The target is a PD-(D/E)XK endonuclease-like domain-containing protein from Candidatus Hadarchaeia, and the sequence may represent just one of its domains.

Target: MKTISISVTELQSVLDCPLCFWLAERIGPAPSIIAGITSQMDSVIKGYMKKFIGKSELPRWFPVNGKFLDVGQTLTATDPRSGVTLRGKLDALILTPDGKYHIIDYKTGRPQPQIPQYYQMQLDGYAYLLESNGYKPVAGGYLLYFTPEPGDISEKCFPFKITAVPARTNPNRVLPVLARARKILEQETPPPRSEDCEMCIWLEQVGRALTK

The binder is a 64-residue minibinder with three helices.

Starting design: SRVERLVEILEEQGDESFEEYFAEIVELIKEAKNTDDPEKKKELAEQIDEQAGFILRMLDLLFN

The site on the target is largely nonpolar. One helical stretch supplies L19, W22, L23 and I27, the following loop runs through P31 and I33, and another helical stretch presents M199, W202, L203, V206 and L210.

All structures and outcomes here are computed from a model of the interface, not measured. Each mutant is made from and compared with the reference, the best design so far.

## Mutant 1: E24A, E50F, M58L

Binder E24 touches target I33 and hydrogen-bonds to its backbone, E50 rests on target P31, and M58 meets target I27 and L203. Swapping all three is predicted to diminish binding greatly. No reliable binding geometry emerges, so the loss cannot be traced to a particular contact. The starting design remains the reference.

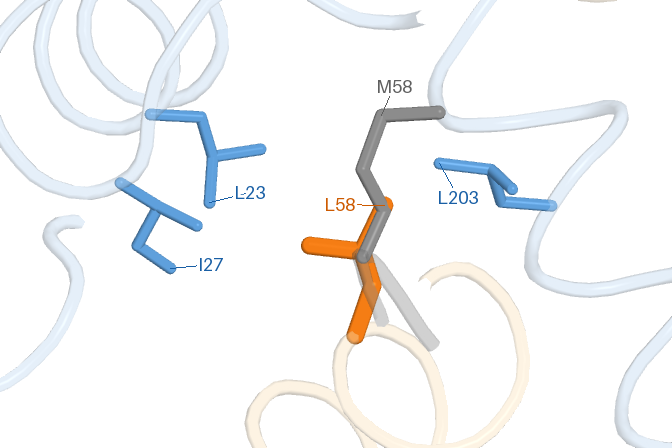
Binder swap M58L, with the old side chain in gray, the new one in orange, and target L23, I27 and L203 in blue. The close-ups each come from a single predicted structure, whose polar contacts are dashed; only those that persist from model to model count as bonds in the text.

## Mutant 2: L62M

Near the end of binder helix 3, L62 contacts target L19, L23, P190 and L203. With methionine there, predicted affinity is higher, and this mutant becomes the reference. M62 keeps all those partners except P190, and binder contacts with target E198 and I33 lapse elsewhere. The contacts do not explain the gain, though an unbranched, flexible chain may fit this nonpolar patch more comfortably.

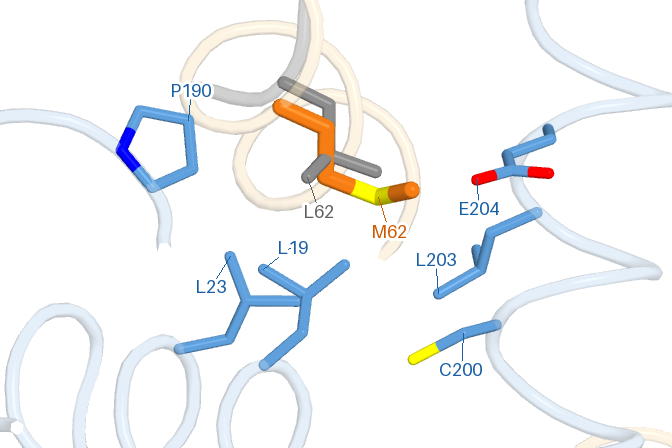
Binder swap L62M among target L19, L23, P190 and L203.

## Mutant 3: I9V

Binder I9, in helix 1, lies against target A209 and L210. Shortening it leaves predicted affinity about the same, and the reference stands. Valine reaches both partners, suggesting that the extra carbon contributes little.

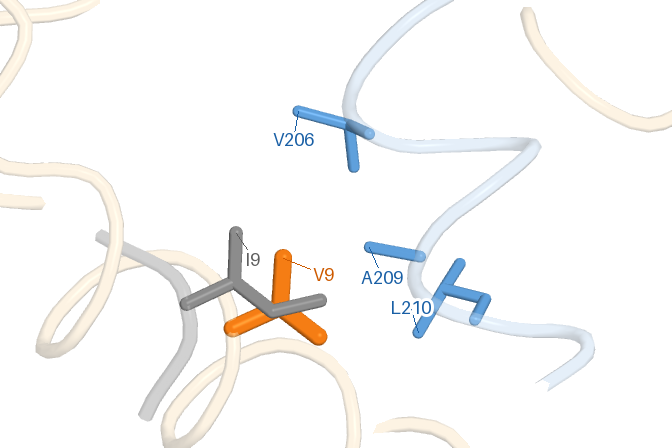
Binder swap I9V beside target V206, A209 and L210.

## Mutant 4: L6I, E50F, L59Y

Binder L6 grazes target V206 and L210, E50 meets target P31, and L59 sits against target L203 and G207. Predicted affinity is far lower after these swaps, which are discarded. The complex cannot be modelled with confidence. Tyrosine may crowd the target helix near G207, but the other swaps could also be responsible.

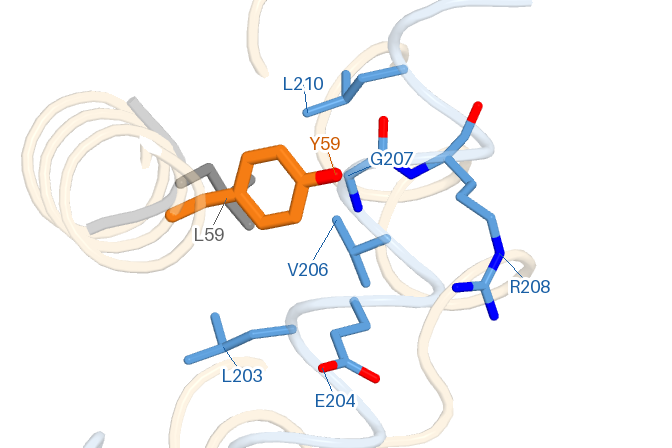
Binder swap L59Y, overlaid on the earlier design's pose, near target L203, V206 and G207.

## Mutant 5: F22Y

In binder helix 2, F22 contacts target M199 and W202. Adding a hydroxyl makes little difference to predicted binding, so phenylalanine stays. Tyrosine holds the same partners, probably because the shared aromatic ring does the packing.

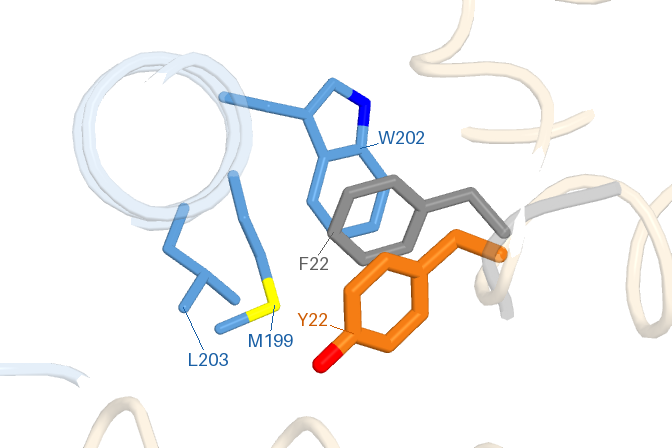
Binder swap F22Y with target M199, W202 and L203.

## Mutant 6: L6R, F54H, L56F, L61I

Binder L6 and L56 only brush the target near L210. Binder F54 covers target I27, P29, A30 and P31, while L61 meets target W22, L23, R26 and I27. The combination is predicted to diminish binding sharply and is dropped. With no dependable pose, poorer nonpolar packing at binder positions 54 and 61 is only one possible cause.

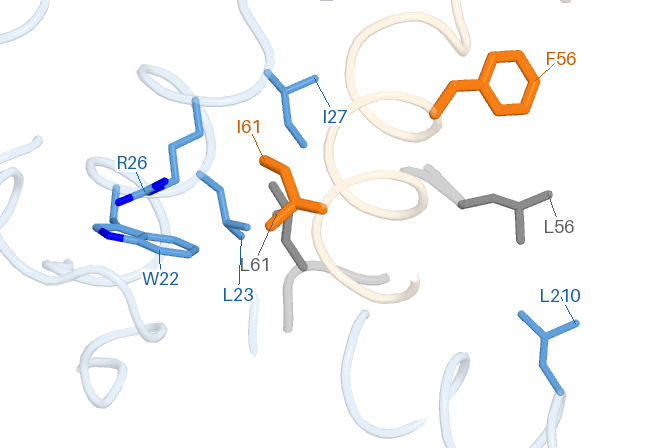
Binder swaps L61I and L56F, overlaid on the earlier pose, with target W22, L23, R26, I27 and L210.

## Mutant 7: R5P, I55V, M62R, F63L

Binder R5 hydrogen-bonds to the target backbone at A209, L210 and K212. In binder helix 3, I55 touches target W202, M62 meets target L19, L23 and L203, and F63 lies on target E204 and G207. Predicted affinity is much lower, leaving the reference in place. The binder finds no convincing placement. Proline cannot make arginine's hydrogen bonds, and a charge at position 62 would face nonpolar partners, but neither effect is isolated.

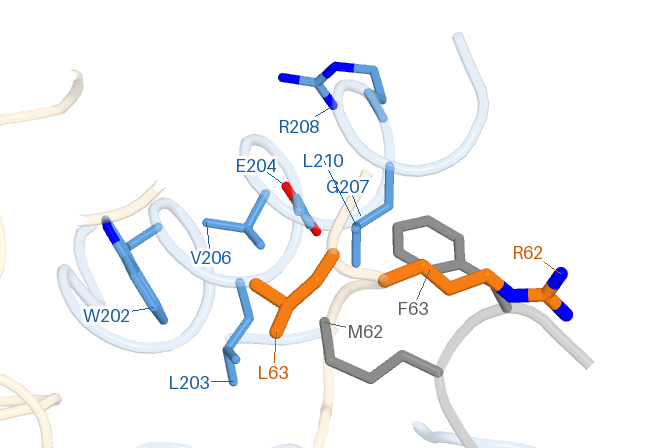
Binder swaps M62R and F63L, superimposed on the earlier pose, near target L203, E204 and G207.

## Mutant 8: I9Y

An aromatic ring replaces binder I9, which touches target A209 and L210. Predicted binding is essentially unchanged, and the swap is not kept. Y9 retains target A209 and trades L210 for V206. This position seems to accommodate side chains of quite different sizes.

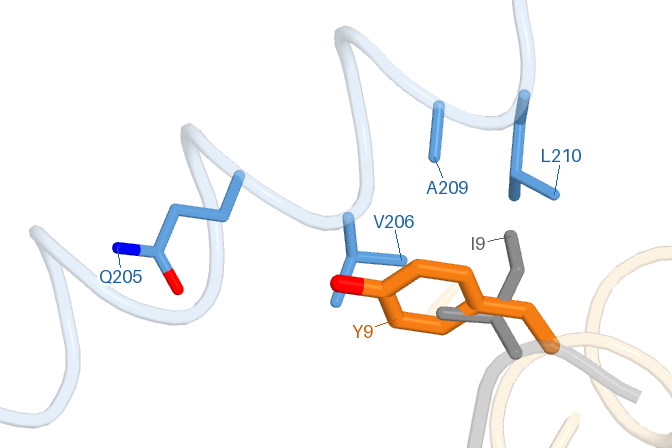
Binder swap I9Y alongside target Q205, V206, A209 and L210.

## Mutant 9: L10F, E50M, M58N, F63Y

Binder L10 contacts target W202, and E50 contacts target P31. Binder M58 bridges target I27 and L203, while F63 meets target E204 and G207. These swaps are predicted to diminish binding severely, and none is retained. The pose is too uncertain to read, although short, polar asparagine plausibly makes a poor bridge between two hydrocarbon side chains.

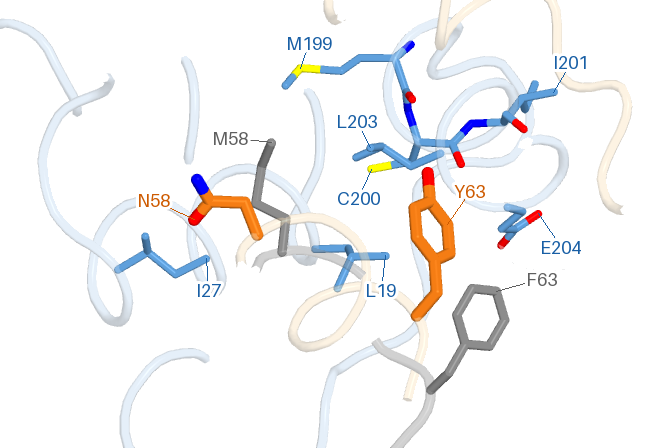
Binder swaps M58N and F63Y, placed on the earlier pose, with target L19, I27, L203 and E204.

## Mutant 10: L59F

Binder L59 projects from helix 3 toward target L203 and G207. With this swap alone, predicted affinity is far lower, so leucine stays. The ring adds target V206 and L210 as partners, but binder I55, M58 and F63 lose their respective contacts with target W202, I27 and G207. Glycine lets helices approach closely, and a bulky ring over it probably disturbs the neighboring fit.

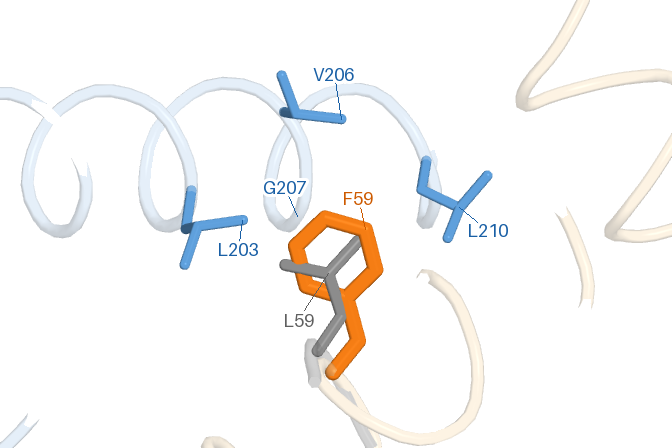
Binder swap L59F against target L203, V206, G207 and L210.

## Mutant 11: E24S, L59A, L61I

In the reference, binder E24 skims target I33, L59 meets target L203 and G207, and L61 spans target W22, L23, R26 and I27. The mutant has much lower predicted affinity and is set aside. S24 settles against target I33, but A59 hardly reaches its partners and I61 loses target R26 and I27. Thinner packing along binder helix 3 is the likely cost.

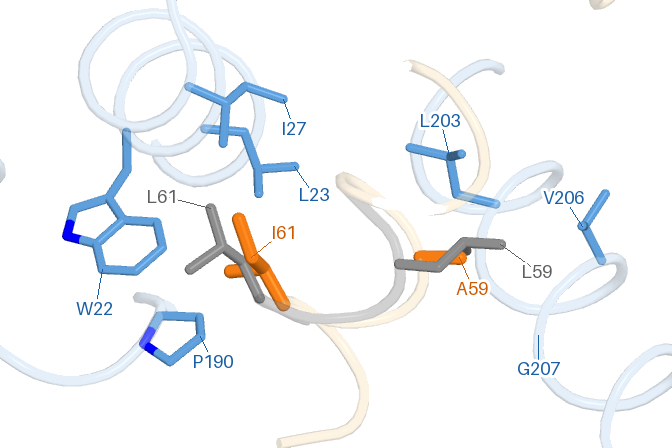
Binder swaps L61I and L59A with target W22, L23, I27, L203 and G207.

## Mutant 12: Q13M, S17G, E19P

Binder Q13, in helix 1, hydrogen-bonds to target W202. In the binder loop that follows, S17 has no lasting partner and E19 lies near the like charge of target E198. Together the swaps are predicted to boost binding, and all three enter the reference.

M13 now lies against target W202 and V206, P19 meets target M199 and W202, and G17 grazes the same tryptophan. Relief of charge repulsion and more nonpolar cover for the indole ring may both help, though their shares cannot be separated.

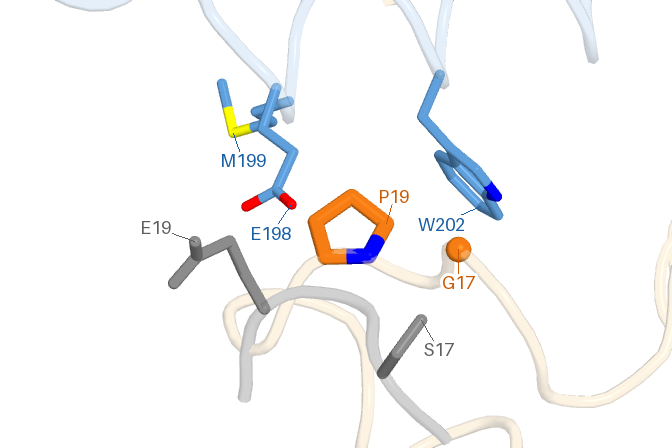
Binder swaps E19P and S17G near target E198, M199 and W202.

## Mutant 13: R5K, I9V, F18A, F54Y

Binder R5 now touches target L210, I9 meets target A209 and L210, F18 rests on target W202, and F54 covers target I27 and P29 through P31. Predicted affinity is higher with the four swaps, making this the new reference.

Y54 keeps the ring's partners and adds hydrogen bonds to the target backbone at G28 and A30, while K5 bonds to the backbone of target L210 and K212. V9 adds target V206, and A18 still reaches target W202. Loops often leave backbone groups free to pair, so the tyrosine hydroxyl is a plausible contributor, but it is not tested alone.

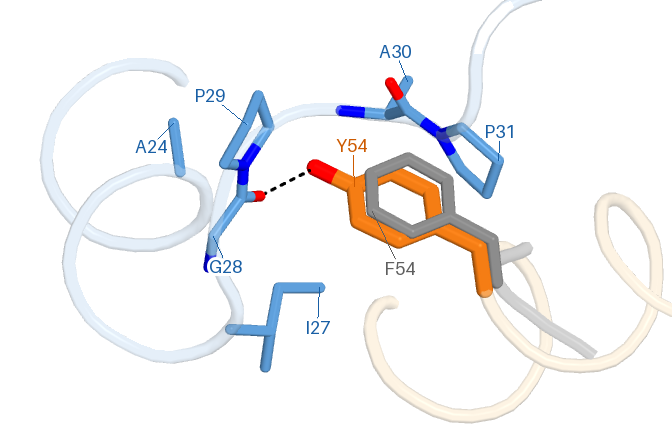
Binder swap F54Y beside target I27, G28, P29, A30 and P31.

## Mutant 14: Y21F

Binder Y21, in helix 2, contacts target A30, I33 and M199. Without its hydroxyl, predicted affinity holds about level, and the reference keeps tyrosine. F21 retains target A30 and M199 but loses I33, a contact that appears dispensable.

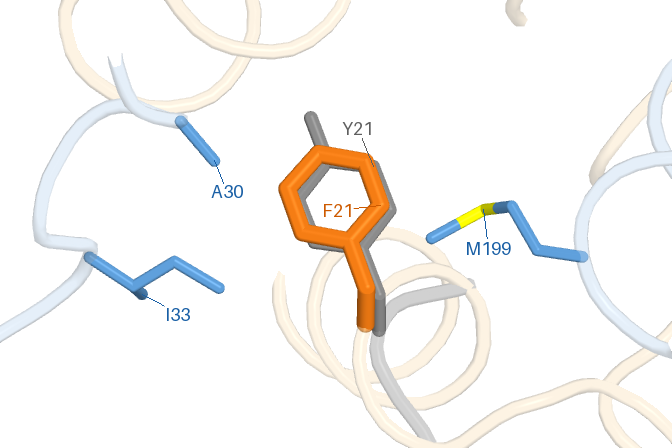
Binder swap Y21F among target A30, I33 and M199.

## Mutant 15: L28V, E50R, L61K

Binder L28 touches target I33, E50 meets target P31, and L61 lies on target W22 and L23. This set is predicted to diminish binding and is not adopted. V28 loses steady contact, R50 keeps target P31, and K61 shifts to target I27. Withdrawing leucines from two nonpolar patches may account for the decline.

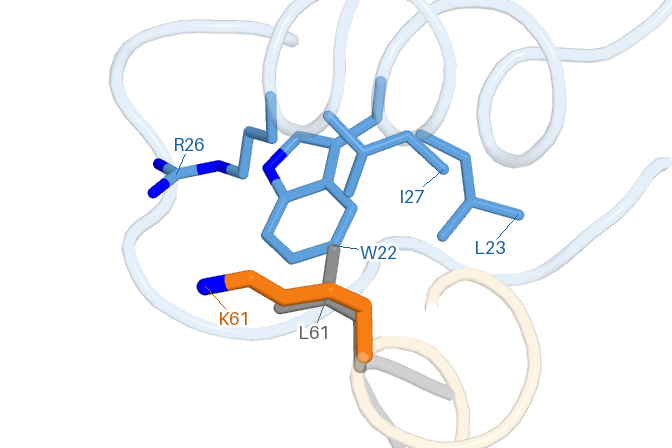
Binder swap L61K with target W22, L23, R26 and I27.

## The final design and what the target favors

Mutant 13 is the best design overall, with far higher predicted affinity than the start. It carries R5K, I9V, Q13M, S17G, F18A, E19P, F54Y and L62M.

Final design: SRVEKLVEVLEEMGDEGAPEYFAEIVELIKEAKNTDDPEKKKELAEQIDEQAGYILRMLDLMFN

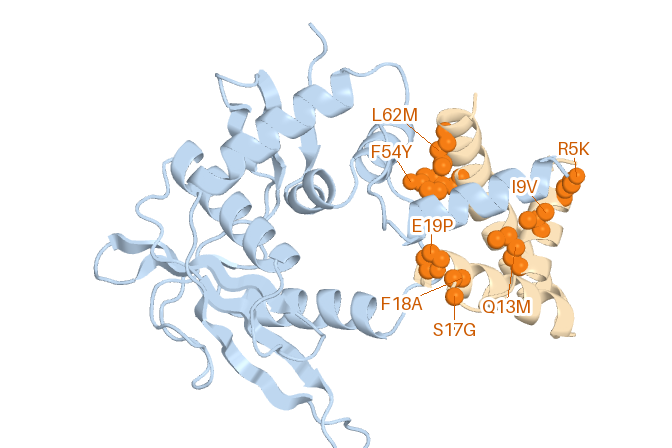
The final complex, with the target in pale blue, the binder in pale orange, and side chains that differ from the start as orange spheres.

The predictions favor a closely fitted nonpolar face on binder helix 3, where M58, L59, L61 and M62 cover the target around L23 and L203. Single swaps give the firmest evidence: methionine is preferred to leucine at 62, and leucine strongly to phenylalanine at 59.

Around target W202, the favored design places nonpolar M13 and P19 and an aromatic ring at binder position 22. Binder Y54 and K5 supply hydrogen bonds to the target backbone. Support for the choices at 5, 13, 19 and 54 comes only from grouped swaps. Binder positions 21 and 22 accept phenylalanine or tyrosine, and position 9 accepts isoleucine, valine or tyrosine.

The predictions argue against a bulky ring at binder position 59. More tentatively, they disfavor shrinking that residue to alanine, putting polar or charged side chains at 58, 61 or 62, and leaving an acidic residue beside target E198. Every mutant that alters binder E50 also fares worse, though always in company with other swaps, so keeping that glutamate is the cautious choice.